Interviewer: A loop tryptophan sits beside a largely hydrophobic helical surface on our target, the SprT-like domain-containing protein from Rhizobium rosettiformans.

The target sequence is: MSETKRKQRKKNADKVRWLDQGWQPVFIGFCPSQKAWDREMKRLGITPPEPYPTTAGRMTTFDYKGSKTVCLVTIQDGCEKEHSLSEIIGLIVHEAMHVWQRILLDIGEHDGASMELEAYAMQQIVMMLMNAFEETRGLPKA

The starting nanobody is: QVQLVESGGGLVQAGGSLRLSCAASGSIAGALSMGWYRQAPGKQRELVAAIIFGSIKVYADSVKGRFTLSRDNAKNTVYLQMNSLKPEDTAVYYCNVDTKRNYWGQGTQVTVSS

Structure prediction before any mutation:
Amino acid sequence: MSETKRKQRKKNADKVRWLDQGWQPVFIGFCPSQKAWDREMKRLGITPPEPYPTTAGRMTTFDYKGSKTVCLVTIQDGCEKEHSLSEIIGLIVHEAMHVWQRILLDIGEHDGASMELEAYAMQQIVMMLMNAFEETRGLPKA
Amino acid sequence: QVQLVESGGGLVQAGGSLRLSCAASGSIAGALSMGWYRQAPGKQRELVAAIIFGSIKVYADSVKGRFTLSRDNAKNTVYLQMNSLKPEDTAVYYCNVDTKRNYWGQGTQVTVSS
């Protein structure tokens, strides 16, 4: 059972995990590893490839003509061994806010948004990123 | 450019039901949300229900369990099924699409009598 979960996490970590939505203002992905990053740089045609981030958390954007903004979130390799669950959650919330800020930038000035809609949107981004992190990297013990 | 056509409002007794529809013409690709807001006289416009990120349904606490949002992707149409209506649901209901700008319908009156 434990070995089966580790094997699935390794397979899950070979590629970017995307928020699986139809119409949405940006593409939102969690990139769990160097391997996933290198694959994604090739898929996006980034030449020369953007270096894989080494910071504790990072939200990186890629802009293409005729396409939506791509928001990729990374959390430093090995972070799950060195940080508490609360610290990991804090990093993910930080990067989710950058995703939300980019969404606001891309859709322009927003004169009719409710604070409730904003709260729900943030909740969904955070939930997606936390689920993707858990499925690819696991969670630290409390 | 997006145009929104609302229908389904009216007068109904408390405990009754209504179904609102909103058809969007034009592209809603890249939208943050599509859904329903309402405004009662003298009150601020408030979110009732919306689809965000193309698939996730959210509801105001005051309508959870009574209202159901659904969509027909082929027609760019959302529906709001309103059951167990209360006098406090009386308002003008507006369809909204939130994309590079907010698009609003003209509004449809819902009146719930005691």
């Amino acid at each position: 059972m434990s070995e089966t979960k580790r094997k699935q996490r390794k397979k899950n970590a070979d590629k970017v995990r995307w928020l699986d939505q139809g119409w949405q203002p940006v593409f939102i992905g969690f990139c769990p590893s160097q391997k996933a990053w290198d694959r994604e740089m090739k898929r996006l045609g980034i030449t020369p490839p953007e270096p894989y981030p080494t910071t504790a958390g990072r939200m990186t954007t890629f802009d293409y003509k005729g396409s939506k903004t791509v928001c990729l979130v990374t959390i430093q390799d090995g972070c799950e061994k060195e940080h508490s669950l609360s610290e990991i959650i804090g990093l993910i919330v930080h990067e989710a806010m950058h995703v939300w800020q980019r969404i606001l930038l891309d859709i322009g000035e927003h004169d009719g948004a409710s604070m409730e809609l904003e709260a729900y949107a943030m909740q969904q981004i955070v939930m997606m990123l936390m689920n993707a992190f858990e499925e690819t990297r696991g969670l630290p013990k409390a | 450019q997006v145009q929104l056509v609302e229908s389904g409002g009216g007068l109904v007794q408390a405990g009754g039901s209504l179904r609102l529809s909103c058809a969007a013409s034009g592209s809603i690709a890249g939208a943050l949300s599509m859904g329903w807001y309402r405004q009662a006289p003298g009150k601020q416009r408030e979110l009732v229900a919306a689809i965000i990120f193309g698939s996730i349904k959210v509801y105001a606490d005051s309508v959870k369990g009574r209202f159901t949002l659904s969509r027909d992707n082929a027609k760019n149409t959302v529906y709001l099924q309103m059951n167990s209506l209360k006098p406090e649901d009386t308002a003008v209901y507006y369809c909204n699409v939130d994309t590079k700008r907010n698009y609003w319908g003209q509004g449809t009156q819902v009146t719930v009598s005691s």

How do they meet?

Designer: The nanobody's CDR1 and CDR2 loops gather around that tryptophan, W23, and CDR2 also covers the target's L117, Y120 and Q124. Numbering is sequential along each chain. All structures and binding effects here come from computation, not measurement. Each mutant is compared with the template, the best design so far.

Interviewer: What comes of changing the nanobody's S to A at position 33 and G to N at position 54?

Designer: The mutant is predicted to impair binding. In the template, S33 touches target L117, and G54 shares a backbone hydrogen bond with target W23. Glycine may suit that close approach, but the mutant has no reliable pose to check.

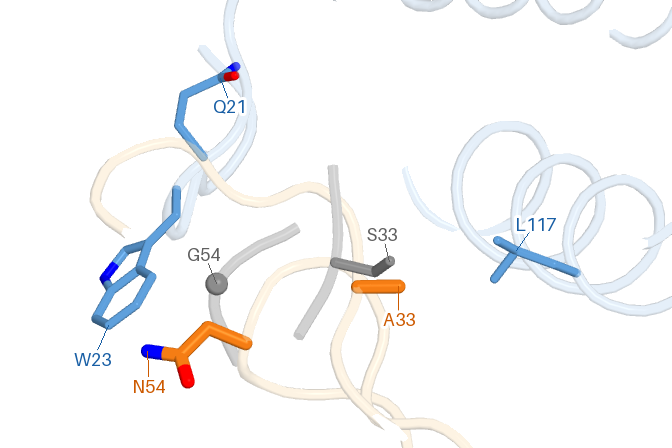
G to N at position 54 and S to A at position 33, with old side chains gray, new ones orange, and target Q21, W23 and L117 blue. Here and below, any dashes link polar atoms that lie close in one sampled model; the text counts only contacts that most of the models share.

Interviewer: And I to V at position 56, with D to L at position 98?

Designer: Together they are predicted to improve binding, and this mutant becomes the template. V56 keeps the contact with target Q124. In CDR3, D98 only grazes the target, whereas L98 rests against its I107 and A113. Replacing a charge beside nonpolar residues plausibly helps, though neither change is isolated.

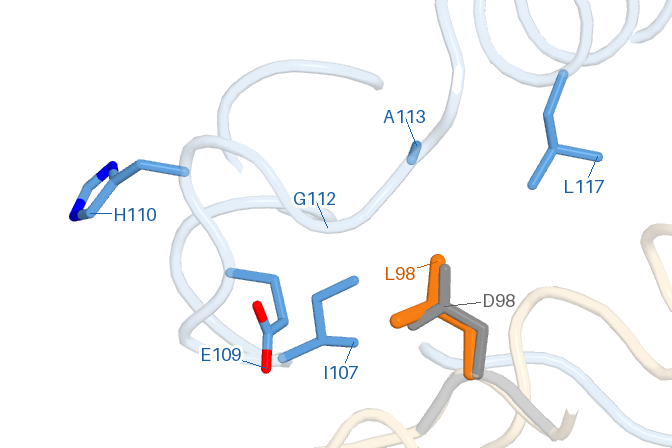
D to L at position 98, with target I107, A113 and L117.

Interviewer: What about I to S at position 52 and R to K at position 101?

Designer: These are predicted to impair binding severely. I52 lies against target L117 and Y120, while R101 just brushes target I107. The mutant cannot be placed confidently, but small, polar serine would probably leave hydrophobic surface uncovered.

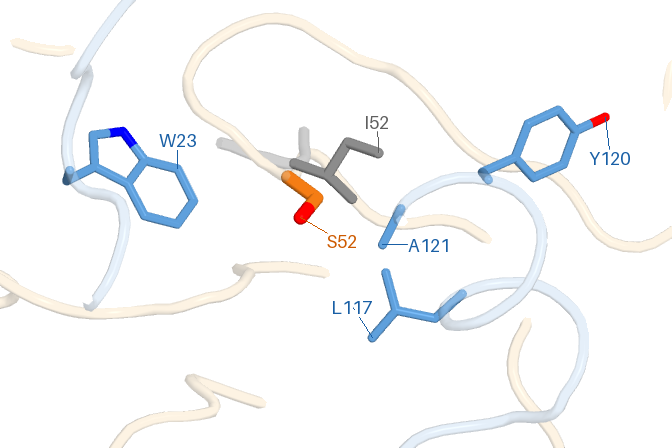
I to S at position 52, with target L117, Y120 and A121.

Interviewer: Suppose we take A to I at position 31 and I to L at position 52?

Designer: That pair is predicted to impair binding. A31 touches target W23, where isoleucine might crowd. Leucine keeps position 52 hydrophobic but branches differently, so shape may matter. The new contacts are uncertain.

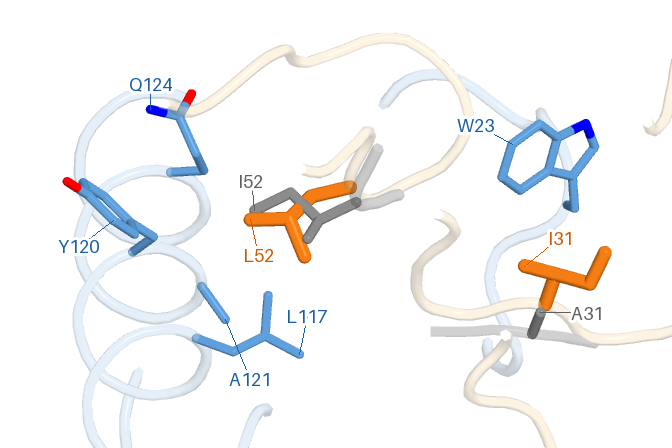
I to L at position 52 and A to I at position 31, with target W23, L117 and Y120.

Interviewer: How do L to E at position 32 and I to M at position 51 fare?

Designer: They are predicted to impair binding greatly. L32 contacts target P25 and W100, and I51 contacts target W23. No dependable pose emerges, though burying glutamate's charge among those rings would likely be costly.

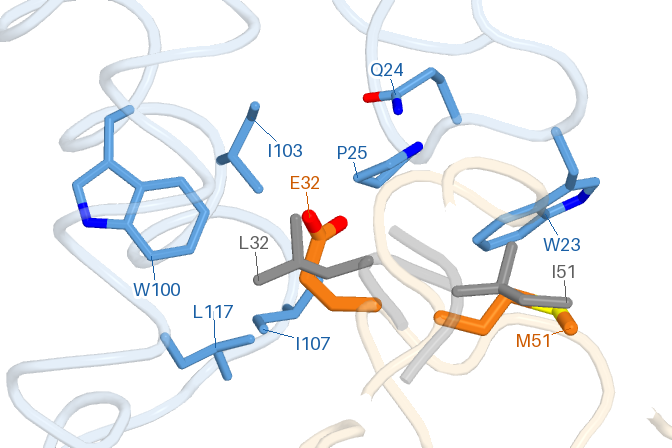
L to E at position 32 and I to M at position 51, with target W23, P25 and W100.

Interviewer: What of G to N at position 30 and G to L at position 54?

Designer: The prediction is that they impair binding. G30 skims target Q24, P25 and K68, while G54 bonds to the W23 backbone. Side chains could restrict either loop's shape, but the mutant's placement is unresolved.

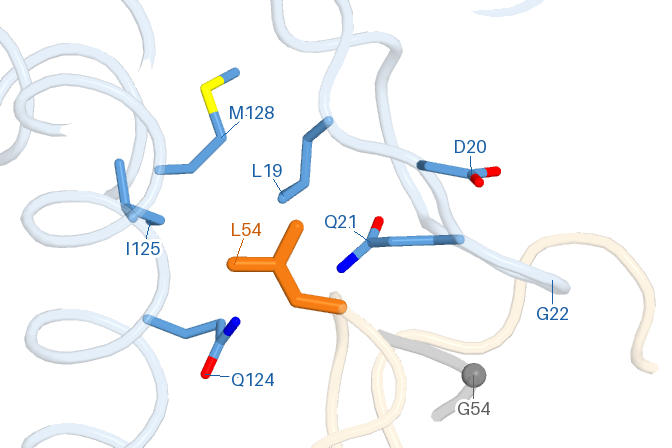
G to L at position 54, laid onto the template's pose, with target D20, Q21, G22 and Q124.

Interviewer: And F to W at position 53, with Y to F at position 59?

Designer: This mutant is predicted to impair binding. F53 nestles among target Q21, I103, A121, Q124 and I125, where tryptophan may be too large. Y59 bonds to target Y120 through its backbone, which phenylalanine could also do, though no trustworthy pose confirms it.

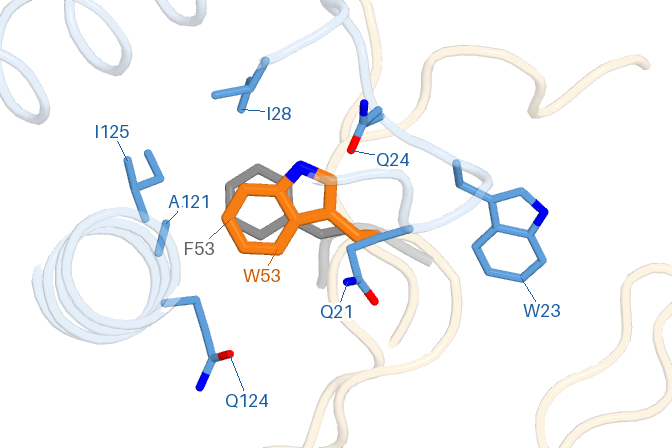
F to W at position 53, with target Q21, A121, Q124 and I125.

Interviewer: What happens with A to P at position 31 and F to A at position 53?

Designer: They are predicted to impair binding sharply. Alanine would leave most of F53's pocket empty, and proline could distort CDR1 beside target W23. Both are inferences, since the mutant's position is unclear.

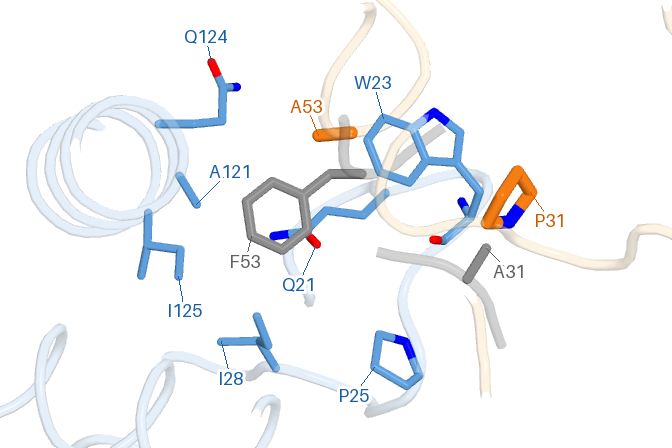
F to A at position 53 and A to P at position 31, with target W23, A121 and I125.

Interviewer: How about L to I at position 32 and I to T at position 52?

Designer: The combination is predicted to impair binding heavily. Without a credible pose, I can only suggest that isoleucine fits target P25 and W100 less well, while threonine offers target L117 and Y120 less nonpolar surface.

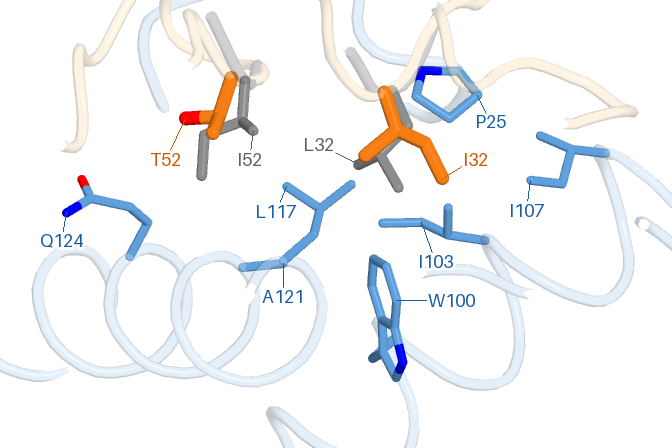
L to I at position 32 and I to T at position 52, with target P25, W100 and L117.

Interviewer: And L to F at position 32, with S to N at position 55?

Designer: These are predicted to improve binding greatly, and both enter the template. Where L32 meets target P25 and W100, F32 reaches W23, W100, I103 and I107, its ring apparently bridging loop and helix. S55 hardly meets target D20, but N55 hydrogen-bonds to that residue's backbone and lies against Q21 and G22.

F53 also gains backbone hydrogen bonds with target G22 and W23, while the nanobody's I28, A31 and I51 lose contact with W23. The two changes arrive together, so neither can claim the gain alone.

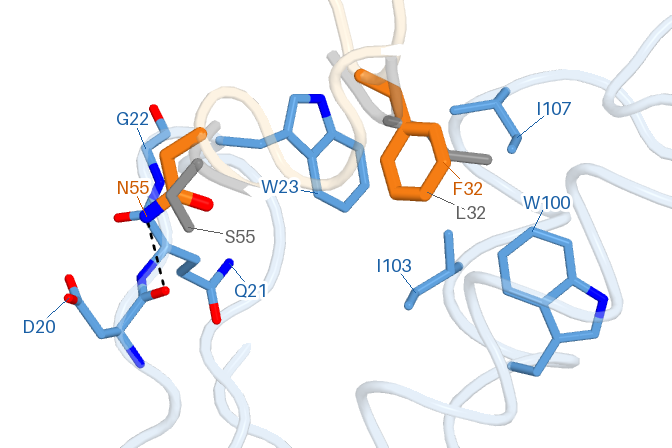
L to F at position 32 and S to N at position 55, with target D20, W23, W100, I103 and I107.

Interviewer: What do T to S at position 99 and R to L at position 101 do?

Designer: They are predicted to impair binding substantially. T99 grazes target D106 and I107, R101 has no lasting contact, and both replacements merely brush I107, which explains little. Elsewhere, F32 trades target W23 for L117, F53 loses target L19, and the backbone bond to W23 passes from F53 to G54.

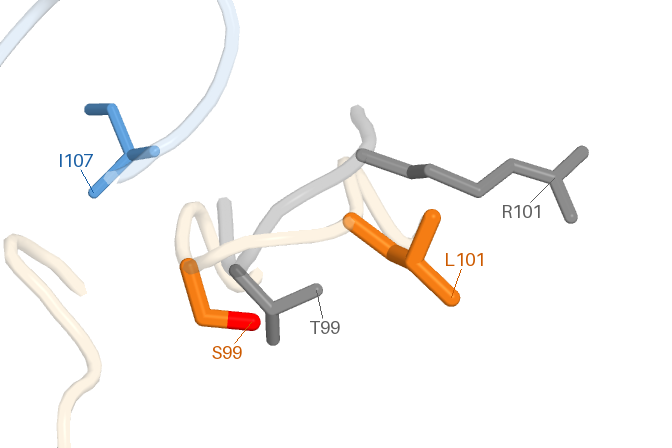
T to S at position 99 and R to L at position 101, with target I107.

Interviewer: And Y to F at position 59, with T to S at position 99?

Designer: This mutant, too, is predicted to impair binding greatly. F59 keeps the backbone bond to target Y120, and S99 still skims target I107. However, F32 exchanges target W23 and I107 for P25 and L117, A31 regains W23, and F53 loses its bond to target G22. That rearrangement may be the cost.

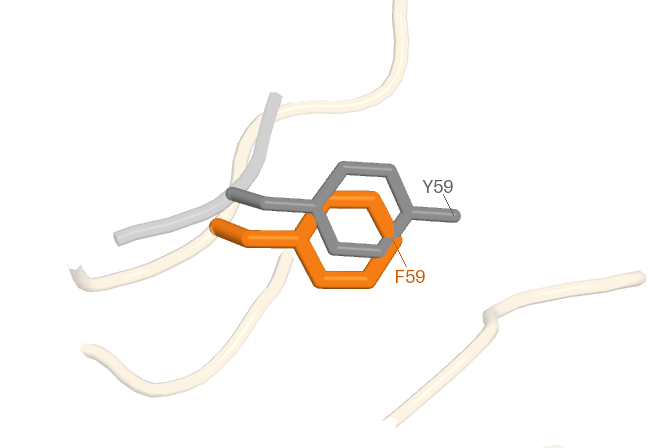
Y to F at position 59, with no target residue close enough to draw.

Interviewer: What about F to P at position 32 and V to D at position 56?

Designer: The pair is predicted to impair binding severely. Proline removes the aromatic ring that touches four hydrophobic target residues, and aspartate puts a charge where valine meets target Q124. Either could hurt, and the new arrangement is uncertain.

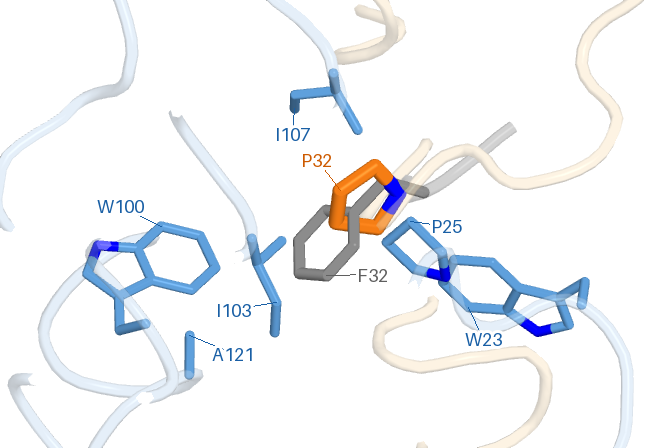
F to P at position 32, with target W23, W100, I103 and I107.

Interviewer: Suppose G to N at position 30 accompanies T to S at position 99?

Designer: They are predicted to impair binding sharply. G30 scarcely reaches target W23, whereas N30 hydrogen-bonds to target K68. Yet S99 only grazes target I107, and F32 loses W23, I103 and I107. Every mutant carrying S99 disturbs F32, suggesting that threonine supports the ring's placement, although that change never appears alone.

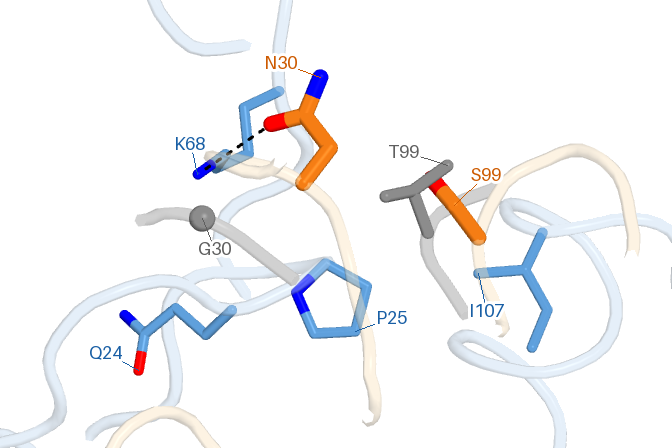
G to N at position 30 and T to S at position 99, with the template laid onto the new pose beside target K68 and I107.

Interviewer: And F to W at position 53, with N to T at position 102?

Designer: These changes are predicted to impair binding greatly. F53 fits among target L19, I28, I103, A121, Q124 and I125, while N102 hydrogen-bonds to the backbone of target D111 and G112. Tryptophan may overfill the pocket and threonine may fall short of the loop, but no convincing pose settles it.

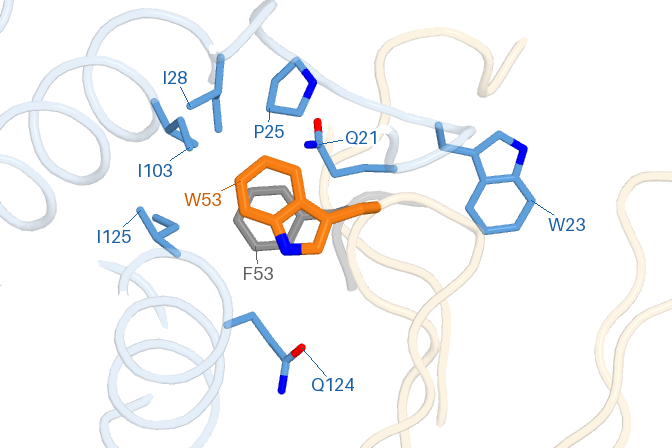
F to W at position 53, with target I28, I103, Q124 and I125.

Interviewer: Which design comes out best overall?

Designer: The one carrying F32, N55, V56 and L98. Together these changes are predicted to improve binding greatly over the start, with moderate confidence in the modelled interface.

Its sequence is: QVQLVESGGGLVQAGGSLRLSCAASGSIAGAFSMGWYRQAPGKQRELVAAIIFGNVKVYADSVKGRFTLSRDNAKNTVYLQMNSLKPEDTAVYYCNVLTKRNYWGQGTQVTVSS

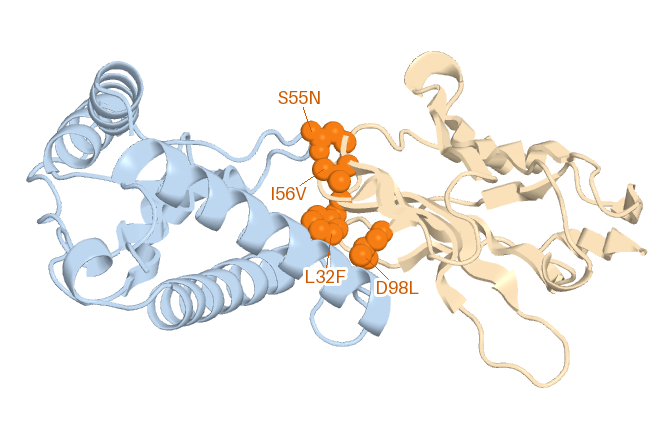
The whole final complex, with the target pale blue, the nanobody pale orange, and side chains that differ from the start as orange spheres.

Interviewer: So what does this target want from a binder?

Designer: The predictions favor two phenylalanines: F32 between target W23 and the W100 helix, and F53 in the pocket by target A121 and I125, its backbone paired with G22 and W23. Around them they favor aliphatic side chains, with L47, I52 and V58 over the target's L117 and Y120 patch, V56 on Q124, and L98 by I107 and A113. At the rim, N55 and N102 offer amides to target loop backbones, while framework Y37 hydrogen-bonds to target S114.

They also favor keeping G54 and T99, and avoiding charge or proline at position 32, smaller polar residues at 52, and tryptophan or alanine at 53. Because every mutant pairs two changes, each single-position preference remains an inference.